Student: The target is the cell wall-binding repeat protein from Johnsonella ignava.

Target sequence: MGVKKILYSLVLSSTISIMSLTPAFASVKAVNADSYNWTKTTSNVWHCVNEKGENVSGWVIHDDSTYYLDKDGLMKTGWIKYKNSWYCLDEEGKLKTEQWIDNYYVNDEGKMTKIR

Starting binder: QSEFERLLQLVEQFVQQVEQAEQQGQQLSQETQELYEQIEREFENADPSDEEITFHMHAQYIMEQVFQGEMEAREAQRQLRRLRREYQRAQQQ

A model of the two together, with the target as the first chain:
Amino acid sequence: MGVKKILYSLVLSSTISIMSLTPAFASVKAVNADSYNWTKTTSNVWHCVNEKGENVSGWVIHDDSTYYLDKDGLMKTGWIKYKNSWYCLDEEGKLKTEQWIDNYYVNDEGKMTKIR
Amino acid sequence: QSEFERLLQLVEQFVQQVEQAEQQGQQLSQETQELYEQIEREFENADPSDEEITFHMHAQYIMEQVFQGEMEAREAQRQLRRLRREYQRAQQQ
């Protein structure tokens, strides 16, 4: 069954990785936050507000990486629950995809789909 | 009893109902399907602490695997017993 290898090659080589500069993760809707204000709180946690100074919550894209902000605009790290699914953000807040994290696998959308 | 222990108890009840259906060669009853949907809603509404996140994630995964027919109910019962012991040990430290 060589089809799986061909699909992975496409994912890794040209059509997606590139893509141009569009958001990489179509299944989660993320707003572009490159123009937003990012500041580090005294608790050493990143905080994001939009151009109107309002807290930004949910999925955002910044510098070609995907992040998750809680309802107070604070960047999350580690495992988070979103719409009854689990996602993992690294210590810099970046969404992990297509990898094993301990015994948990996250797919190309960052969703945990398997435990070994 | 903690929120996780209550959720785990519901998952165990669901898996037990699935085991009974498997032993009788029957499809899941409407009652069992409604229990599954109830538990999914409770997982969605839960707010686990950092130390409890992976316990919630694991219990929900087992339940979903059983519902989808990807894991046998007896295997799920073994995994849930192990998960419960791990949780109780973590609570004592």
């Amino acid at each position: 069954m060589g089809v799986k290898k061909i699909l992975y090659s496409l994912v890794l080589s040209s059509t997606i990785s590139i893509m141009s500069l569009t958001p990489a993760f179509a299944s989660v809707k993320a707003v572009n936050a490159d123009s937003y204000n990012w500041t580090k709180t005294t608790s050493n946690v990143w905080h994001c507000v939009n151009e109107k100074g309002e807290n930004v919550s949910g999925w955002v894209i910044h510098d070609d990486s995907t992040y998750y902000l809680d309802k107070d605009g604070l960047m999350k790290t580690g495992w988070i629950k979103y719409k009854n699914s689990w996602y993992c953000l690294d210590e810099e807040g970046k969404l992990k995809t297509e990898q094993w994290i301990d015994n948990y696998y996250v797919n190309d959308e960052g969703k945990m789909t398997k435990i070994r | 009893q903690s929120e996780f222990e209550r959720l785990l108890q519901l998952v165990e009840q669901f898996v037990q109902q699935v085991e009974q259906a498997e032993q009788q060669g029957q499809q899941l009853s409407q009652e069992t399907q409604e229990l599954y949907e109830q538990i999914e809603r409770e997982f969605e509404n839960a707010d686990p602490s950092d130390e409890e996140i992976t316990f919630h994630m694991h219990a929900q995964y087992i339940m979903e695997q059983v519902f989808q027919g990807e894991m046998e109910a007896r295997e799920a019962q073994r995994q849930l017993r192990r998960l419960r012991r791990e949780y109780q040990r973590a609570q004592q430290q």

Tutor: Every structure and binding effect we discuss is a computational prediction, not a measurement.

Student: How would binding shift if the binder took on glutamate 44 to phenylalanine and methionine 57 to tyrosine?

Tutor: It would likely weaken sharply, and no reliable pose emerges. Glu44, in the binder's second helix, hydrogen bonds with the target's Lys81 and Asn84. Met57, in the third helix, nestles against the target's Trp79, Trp86, Tyr104 and Met112. A rigid ring may fit there less well than flexible methionine, though either mutation could be responsible. The starting design remains our template.

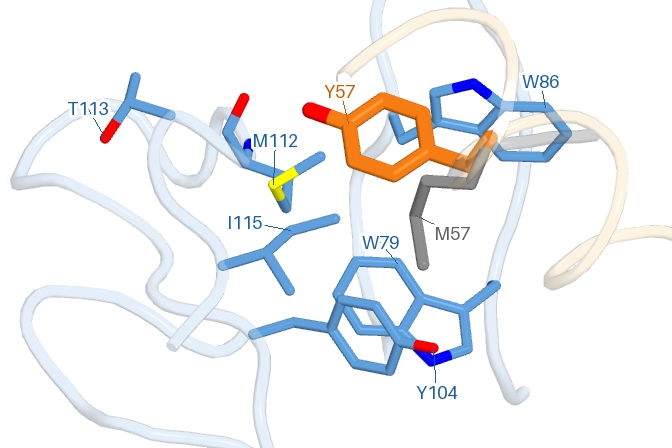
Methionine 57 to tyrosine near the target's Trp79, Trp86, Tyr104 and Met112, with the old side chain gray, the new one orange and target residues blue. In every panel, a dashed line is a polar contact in that particular model; only those that persist from model to model count as bonds in the text.

Student: Are glutamate 37 to leucine and glutamate 40 to methionine favourable or unfavourable?

Tutor: Favourable in the prediction, so this design becomes the template. Both sit in the second helix, where position 37 has no lasting target contact before or after. Glu40 hydrogen bonded to the target's Asn84; Met40 bonds to it through the backbone and also rests against it. The pose moves, and the binder's Gln60 gains a bond to Asn84's backbone. A closer fit around Asn84 may explain the gain.

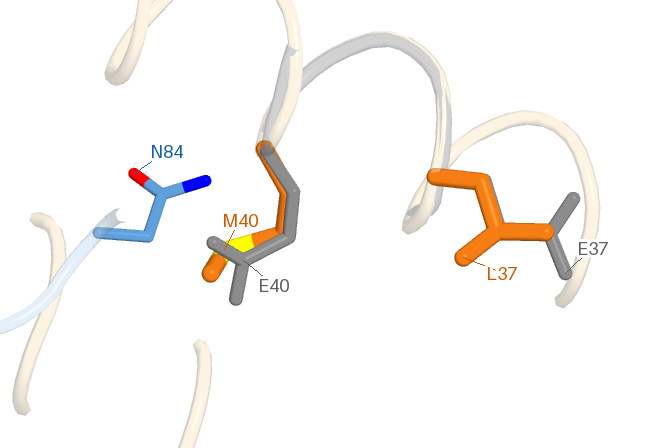
Glutamate 40 to methionine and glutamate 37 to leucine, with the target's Asn84.

Student: Does alanine 46 to valine, with methionine 57 to threonine and glutamine 60 to tyrosine, raise binding?

Tutor: It doesn't; predicted binding drops steeply, with no dependable pose, and we keep the template. Ala46, in a binder loop, offered a backbone bond to the target's Lys81, and Gln60 bonded to Asn84 and Trp86. Threonine may be too short to reach Met57's aromatic partners, but three simultaneous mutations obscure the cause.

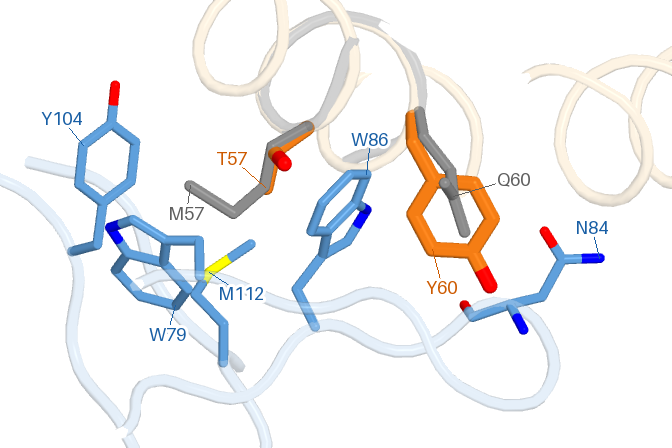
Methionine 57 to threonine and glutamine 60 to tyrosine, with the target's Trp79, Asn84, Trp86, Tyr104 and Met112.

Student: Would glutamate 44 to methionine and isoleucine 53 to alanine give me a better binder?

Tutor: No, a worse one by prediction, so neither stays. Met44 keeps the backbone bond to the target's Lys81 but loses contact with Lys83 and the bond to Asn84's backbone. In the third helix, Ile53 touched both Trp79 and Trp86 of the target, while little alanine reaches only Trp86. The binder shifts and its Met40 stops packing on Asn84, so both polar and nonpolar contacts thin out.

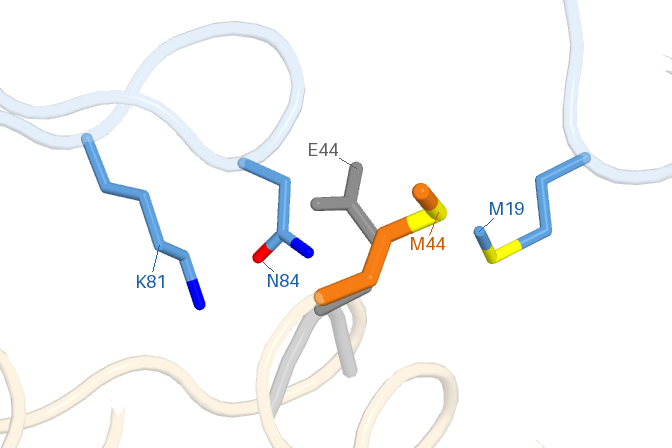
Glutamate 44 to methionine, with the target's Met19, Lys81 and Asn84.

Student: Before I order threonine 54 to histidine and histidine 56 to tyrosine, do they hurt binding?

Tutor: No, they look essentially neutral in the model, and the template stands. Both are in the third helix. His54 leans on the target's Tyr104 as threonine did, and Tyr56 only grazes Trp86, like the histidine before it. The pose changes, but the larger side chains find no new partners.

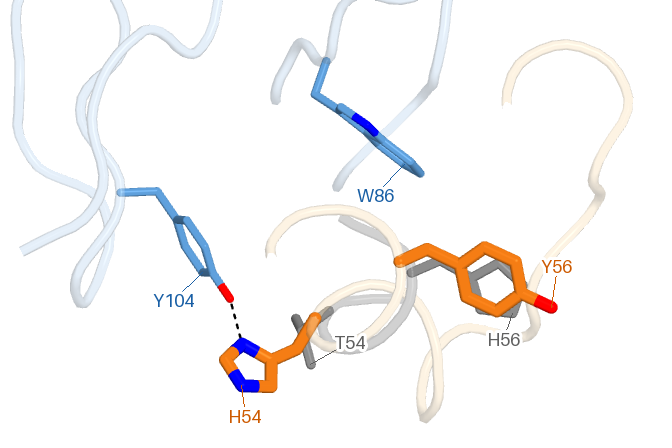
Threonine 54 to histidine and histidine 56 to tyrosine, with the target's Trp86 and Tyr104.

Student: What happens to binding with phenylalanine 43 to leucine, isoleucine 53 to valine and glutamate 64 to lysine?

Tutor: It would likely weaken a great deal, so we drop them. Leu43 retains the backbone bond to the target's Lys81, Val53 still meets both tryptophans, and Lys64 bonds to the backbone of Asn84, which Glu64 only brushed. However, the binder moves, losing Met40's packing and Glu44's bond to that same backbone. Those losses may contribute, though the contacts hardly explain so large a fall.

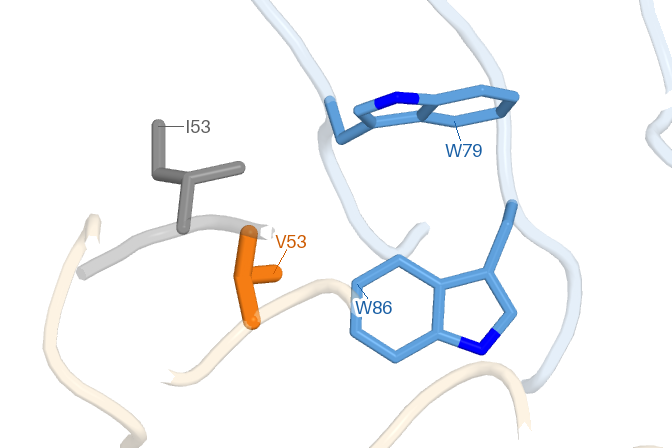
Isoleucine 53 to valine, with the target's Trp79 and Trp86.

Student: How do you rate threonine 54 to histidine, methionine 63 to leucine and glutamine 88 to glutamate?

Tutor: As favourable in the model, making this the template. His54 now hydrogen bonds to the target's Tyr104 as well as packing there, and the binder's Pro48 picks up Trp86. Positions 63 and 88, in the third and fourth helices, have no steady target contact either way. His54 brought no gain alongside Tyr56, so it cannot take sole credit.

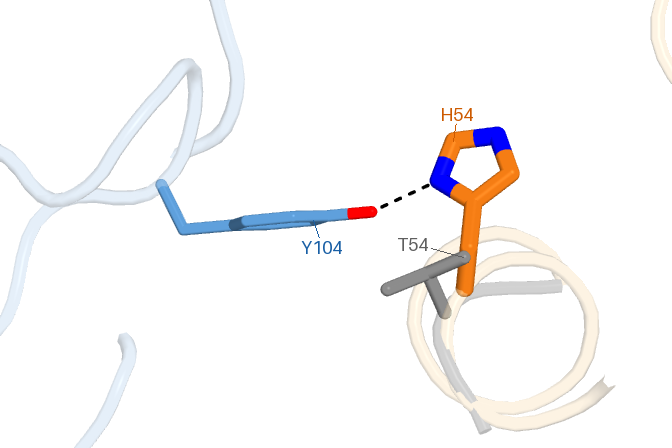
Threonine 54 to histidine, with the target's Tyr104.

Student: Do histidine 58 to asparagine and glutamine 60 to serine raise binding?

Tutor: They do, by prediction, and both join the template. In the third helix, His58 lay against the target's Ile115, whereas Asn58 hydrogen bonds to Tyr104. Ser60 gives up glutamine's bonds to Asn84 and Trp86, merely skimming the latter, and the binder's Pro48 leaves Trp86 as the pose adjusts. Perhaps smaller side chains let the helix settle better, since the lost contacts alone would suggest a decline.

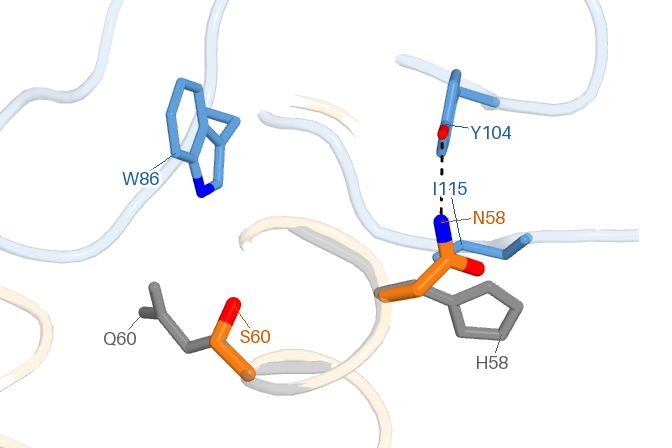
Glutamine 60 to serine and histidine 58 to asparagine, with the target's Trp86, Tyr104 and Ile115.

Student: Would ordering histidine 56 to asparagine and glutamine 68 to methionine improve on that?

Tutor: No, the predicted binder is worse, and the template holds. Asn56 sits more firmly against the target's Trp86 than histidine did, while position 68, at the end of the third helix, has no persistent partner with either residue. The pose shifts, but these contacts don't account for the loss.

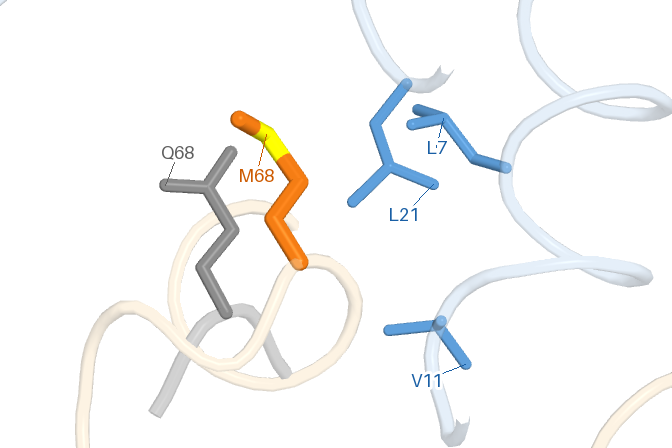
Glutamine 68 to methionine, with the target's Leu7, Val11 and Leu21.

Student: Does methionine 57 to aspartate, with glycine 69 to tyrosine, hurt binding?

Tutor: Yes, predicted binding suffers badly and no credible pose remains, so we discard both. Aspartate would put a short, charged side chain among the target's Trp79, Trp86, Tyr104 and Met112, probably at a high cost in lost hydration. Gly69 only grazed the target's Lys4, but its loop may need glycine's flexibility.

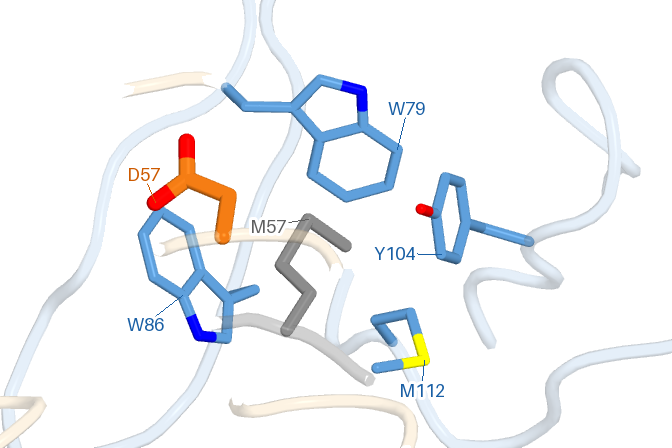
Methionine 57 to aspartate, with the target's Trp79, Trp86, Tyr104 and Met112.

Student: How would binding shift with glutamate 44 to arginine and isoleucine 53 to methionine?

Tutor: It would likely weaken greatly, so the template is unchanged. Arg44 keeps its backbone bonds to the target's Lys81 and Asn84, but loses the bond to Asn84's own backbone and brings positive charge close to Lys83. Met53 still touches both tryptophans in the altered pose. Repulsion is plausible, although the shape at 53 may also matter.

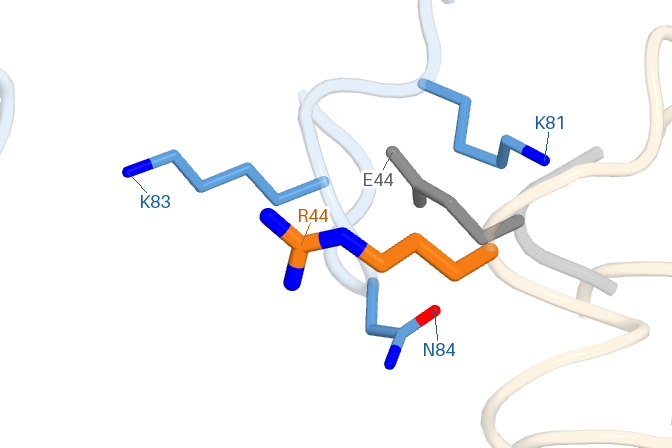
Glutamate 44 to arginine, with the target's Lys81, Lys83 and Asn84.

Student: Are asparagine 58 to alanine and glycine 69 to aspartate favourable?

Tutor: Strongly unfavourable in the prediction, with no trustworthy pose, and neither is kept. Alanine's side chain cannot make Asn58's hydrogen bond to the target's Tyr104. The binder's loop also loses its glycine again, so we cannot separate the missing bond from possible loop strain.

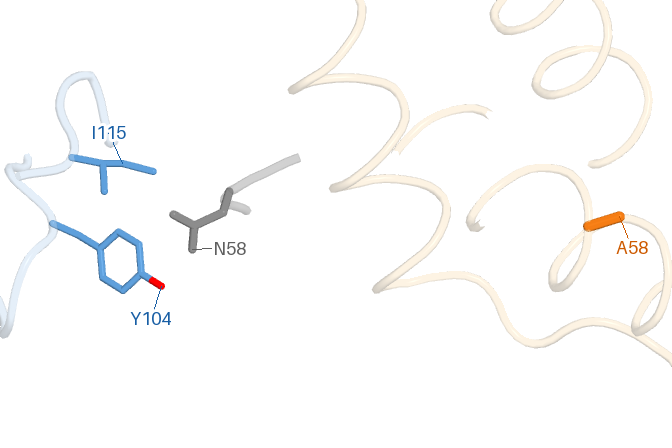
Asparagine 58 to alanine, with the target's Tyr104 and Ile115.

Student: Does combining tyrosine 61 to leucine, phenylalanine 67 to leucine and glycine 69 to tryptophan raise binding?

Tutor: It doesn't; modelled binding falls far below the template, which stays, and the pose is unresolved. In the third helix, Tyr61 spreads across the target's Met112, Lys114 and Ile115, and Phe67 rests on Leu7. Leucines may cover these surfaces less well than broad rings, but replacing Gly69 again clouds the explanation.

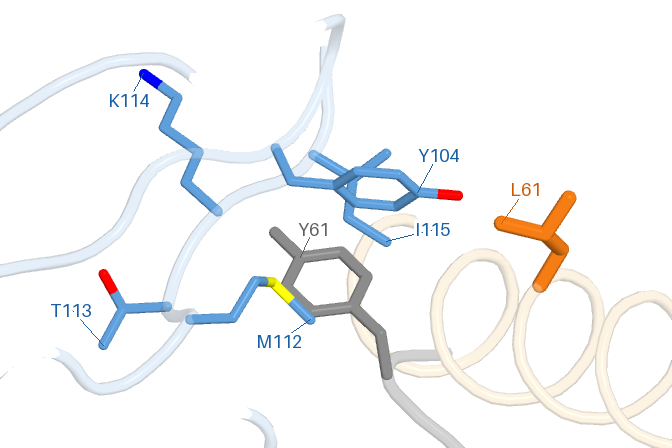
Tyrosine 61 to leucine, with the target's Tyr104, Met112, Lys114 and Ile115.

Student: Would leucine 28 to glutamine, methionine 40 to glutamate and glutamate 44 to methionine give a better binder?

Tutor: No, a much worse one computationally, so we leave them out. In the loop after the first helix, Gln28 loses leucine's nonpolar contact with the target's Val3. Glu40 keeps its backbone bond to Asn84 but no longer packs there. Met44 lies against Asn84 without glutamate's hydrogen bonds or its Lys83 contact. The pose moves, and two separate patches seem to loosen.

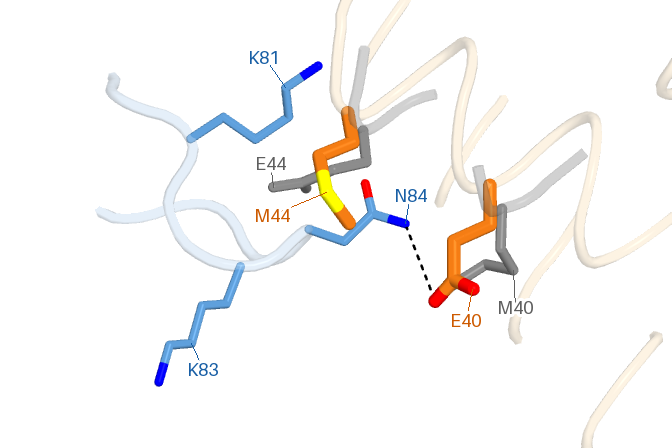
Glutamate 44 to methionine and methionine 40 to glutamate, with the target's Lys81, Lys83 and Asn84.

Student: Before I order glutamine 26 to leucine and serine 60 to isoleucine, would binding suffer?

Tutor: Yes, it is expected to, and we retain the template. Leu26, in a binder loop, loses glutamine's faint touch on the target's Val3. Ile60 only skims Asn84 and Trp86 in a shifted pose, adding bulk without real packing. Such light contacts leave the cause unclear.

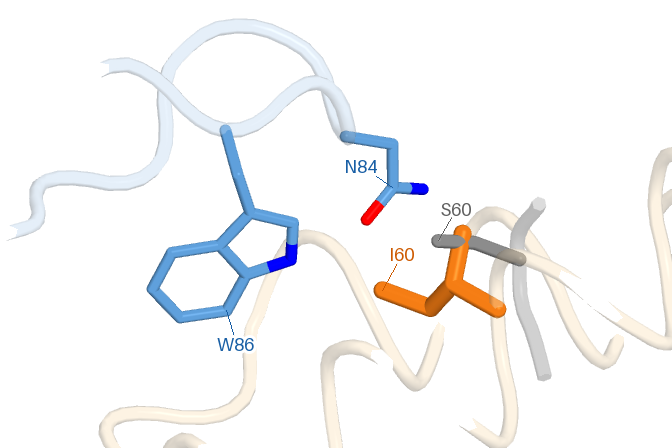
Serine 60 to isoleucine, with the target's Asn84 and Trp86.

Student: What would leucine 28 to glutamate and tyrosine 61 to lysine do to binding?

Tutor: It would probably weaken severely, with no convincing pose, so neither is adopted. Both put charge where the binder made nonpolar contacts: Leu28 with the target's Val3, and Tyr61 with Met112, Ile115 and the chain of Lys114. Lys61 might also repel Lys114.

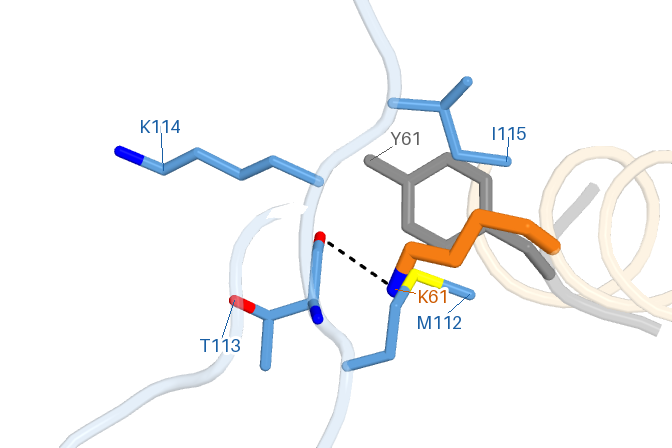
Tyrosine 61 to lysine, with the target's Met112, Thr113, Lys114 and Ile115.

Student: Which design is best overall?

Tutor: The template carrying Leu37, Met40, His54, Asn58, Ser60, Leu63 and Glu88. It is predicted to bind far better than the start, with a confidently modelled interface.

Its sequence: QSEFERLLQLVEQFVQQVEQAEQQGQQLSQETQELYLQIMREFENADPSDEEIHFHMNASYILEQVFQGEMEAREAQRQLRRLRREYERAQQQ

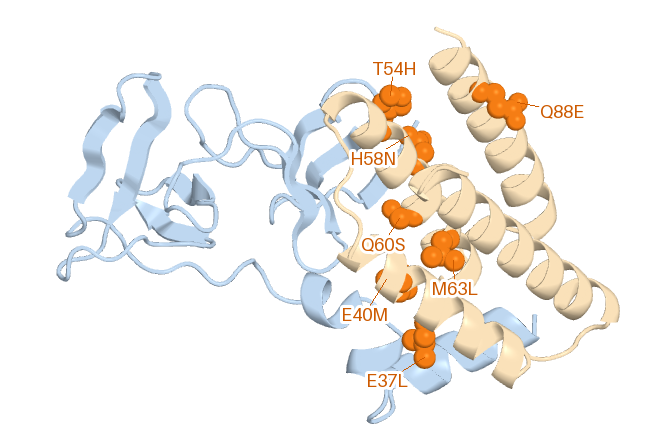
The final complex, with the target pale blue, the binder pale orange and side chains that differ from the start as orange spheres.

Student: So what does this target want from a binder?

Tutor: The predictions favour hydrophobic cover from the binder's third helix: Ile53 on the target's tryptophans, flexible Met57 among Trp79, Trp86, Tyr104 and Met112, and aromatic Tyr61 over Met112, Lys114 and Ile115. Nearby, they favour polar Asn58 bonding to Tyr104, paired with a small Ser60.

The target's Lys81 takes backbone bonds from binder positions 43, 44 and 46, while Met40 rests on Asn84 and acidic Glu44 lies beside Lys83. The binder's Leu28 and Phe67 supply nonpolar partners for Val3 and Leu7.

The predictions argue against positive charge at 44, charge at 28, 57 or 61, and replacing Ile53 or Gly69. Since mutations always came in groups, each of these preferences is an inference.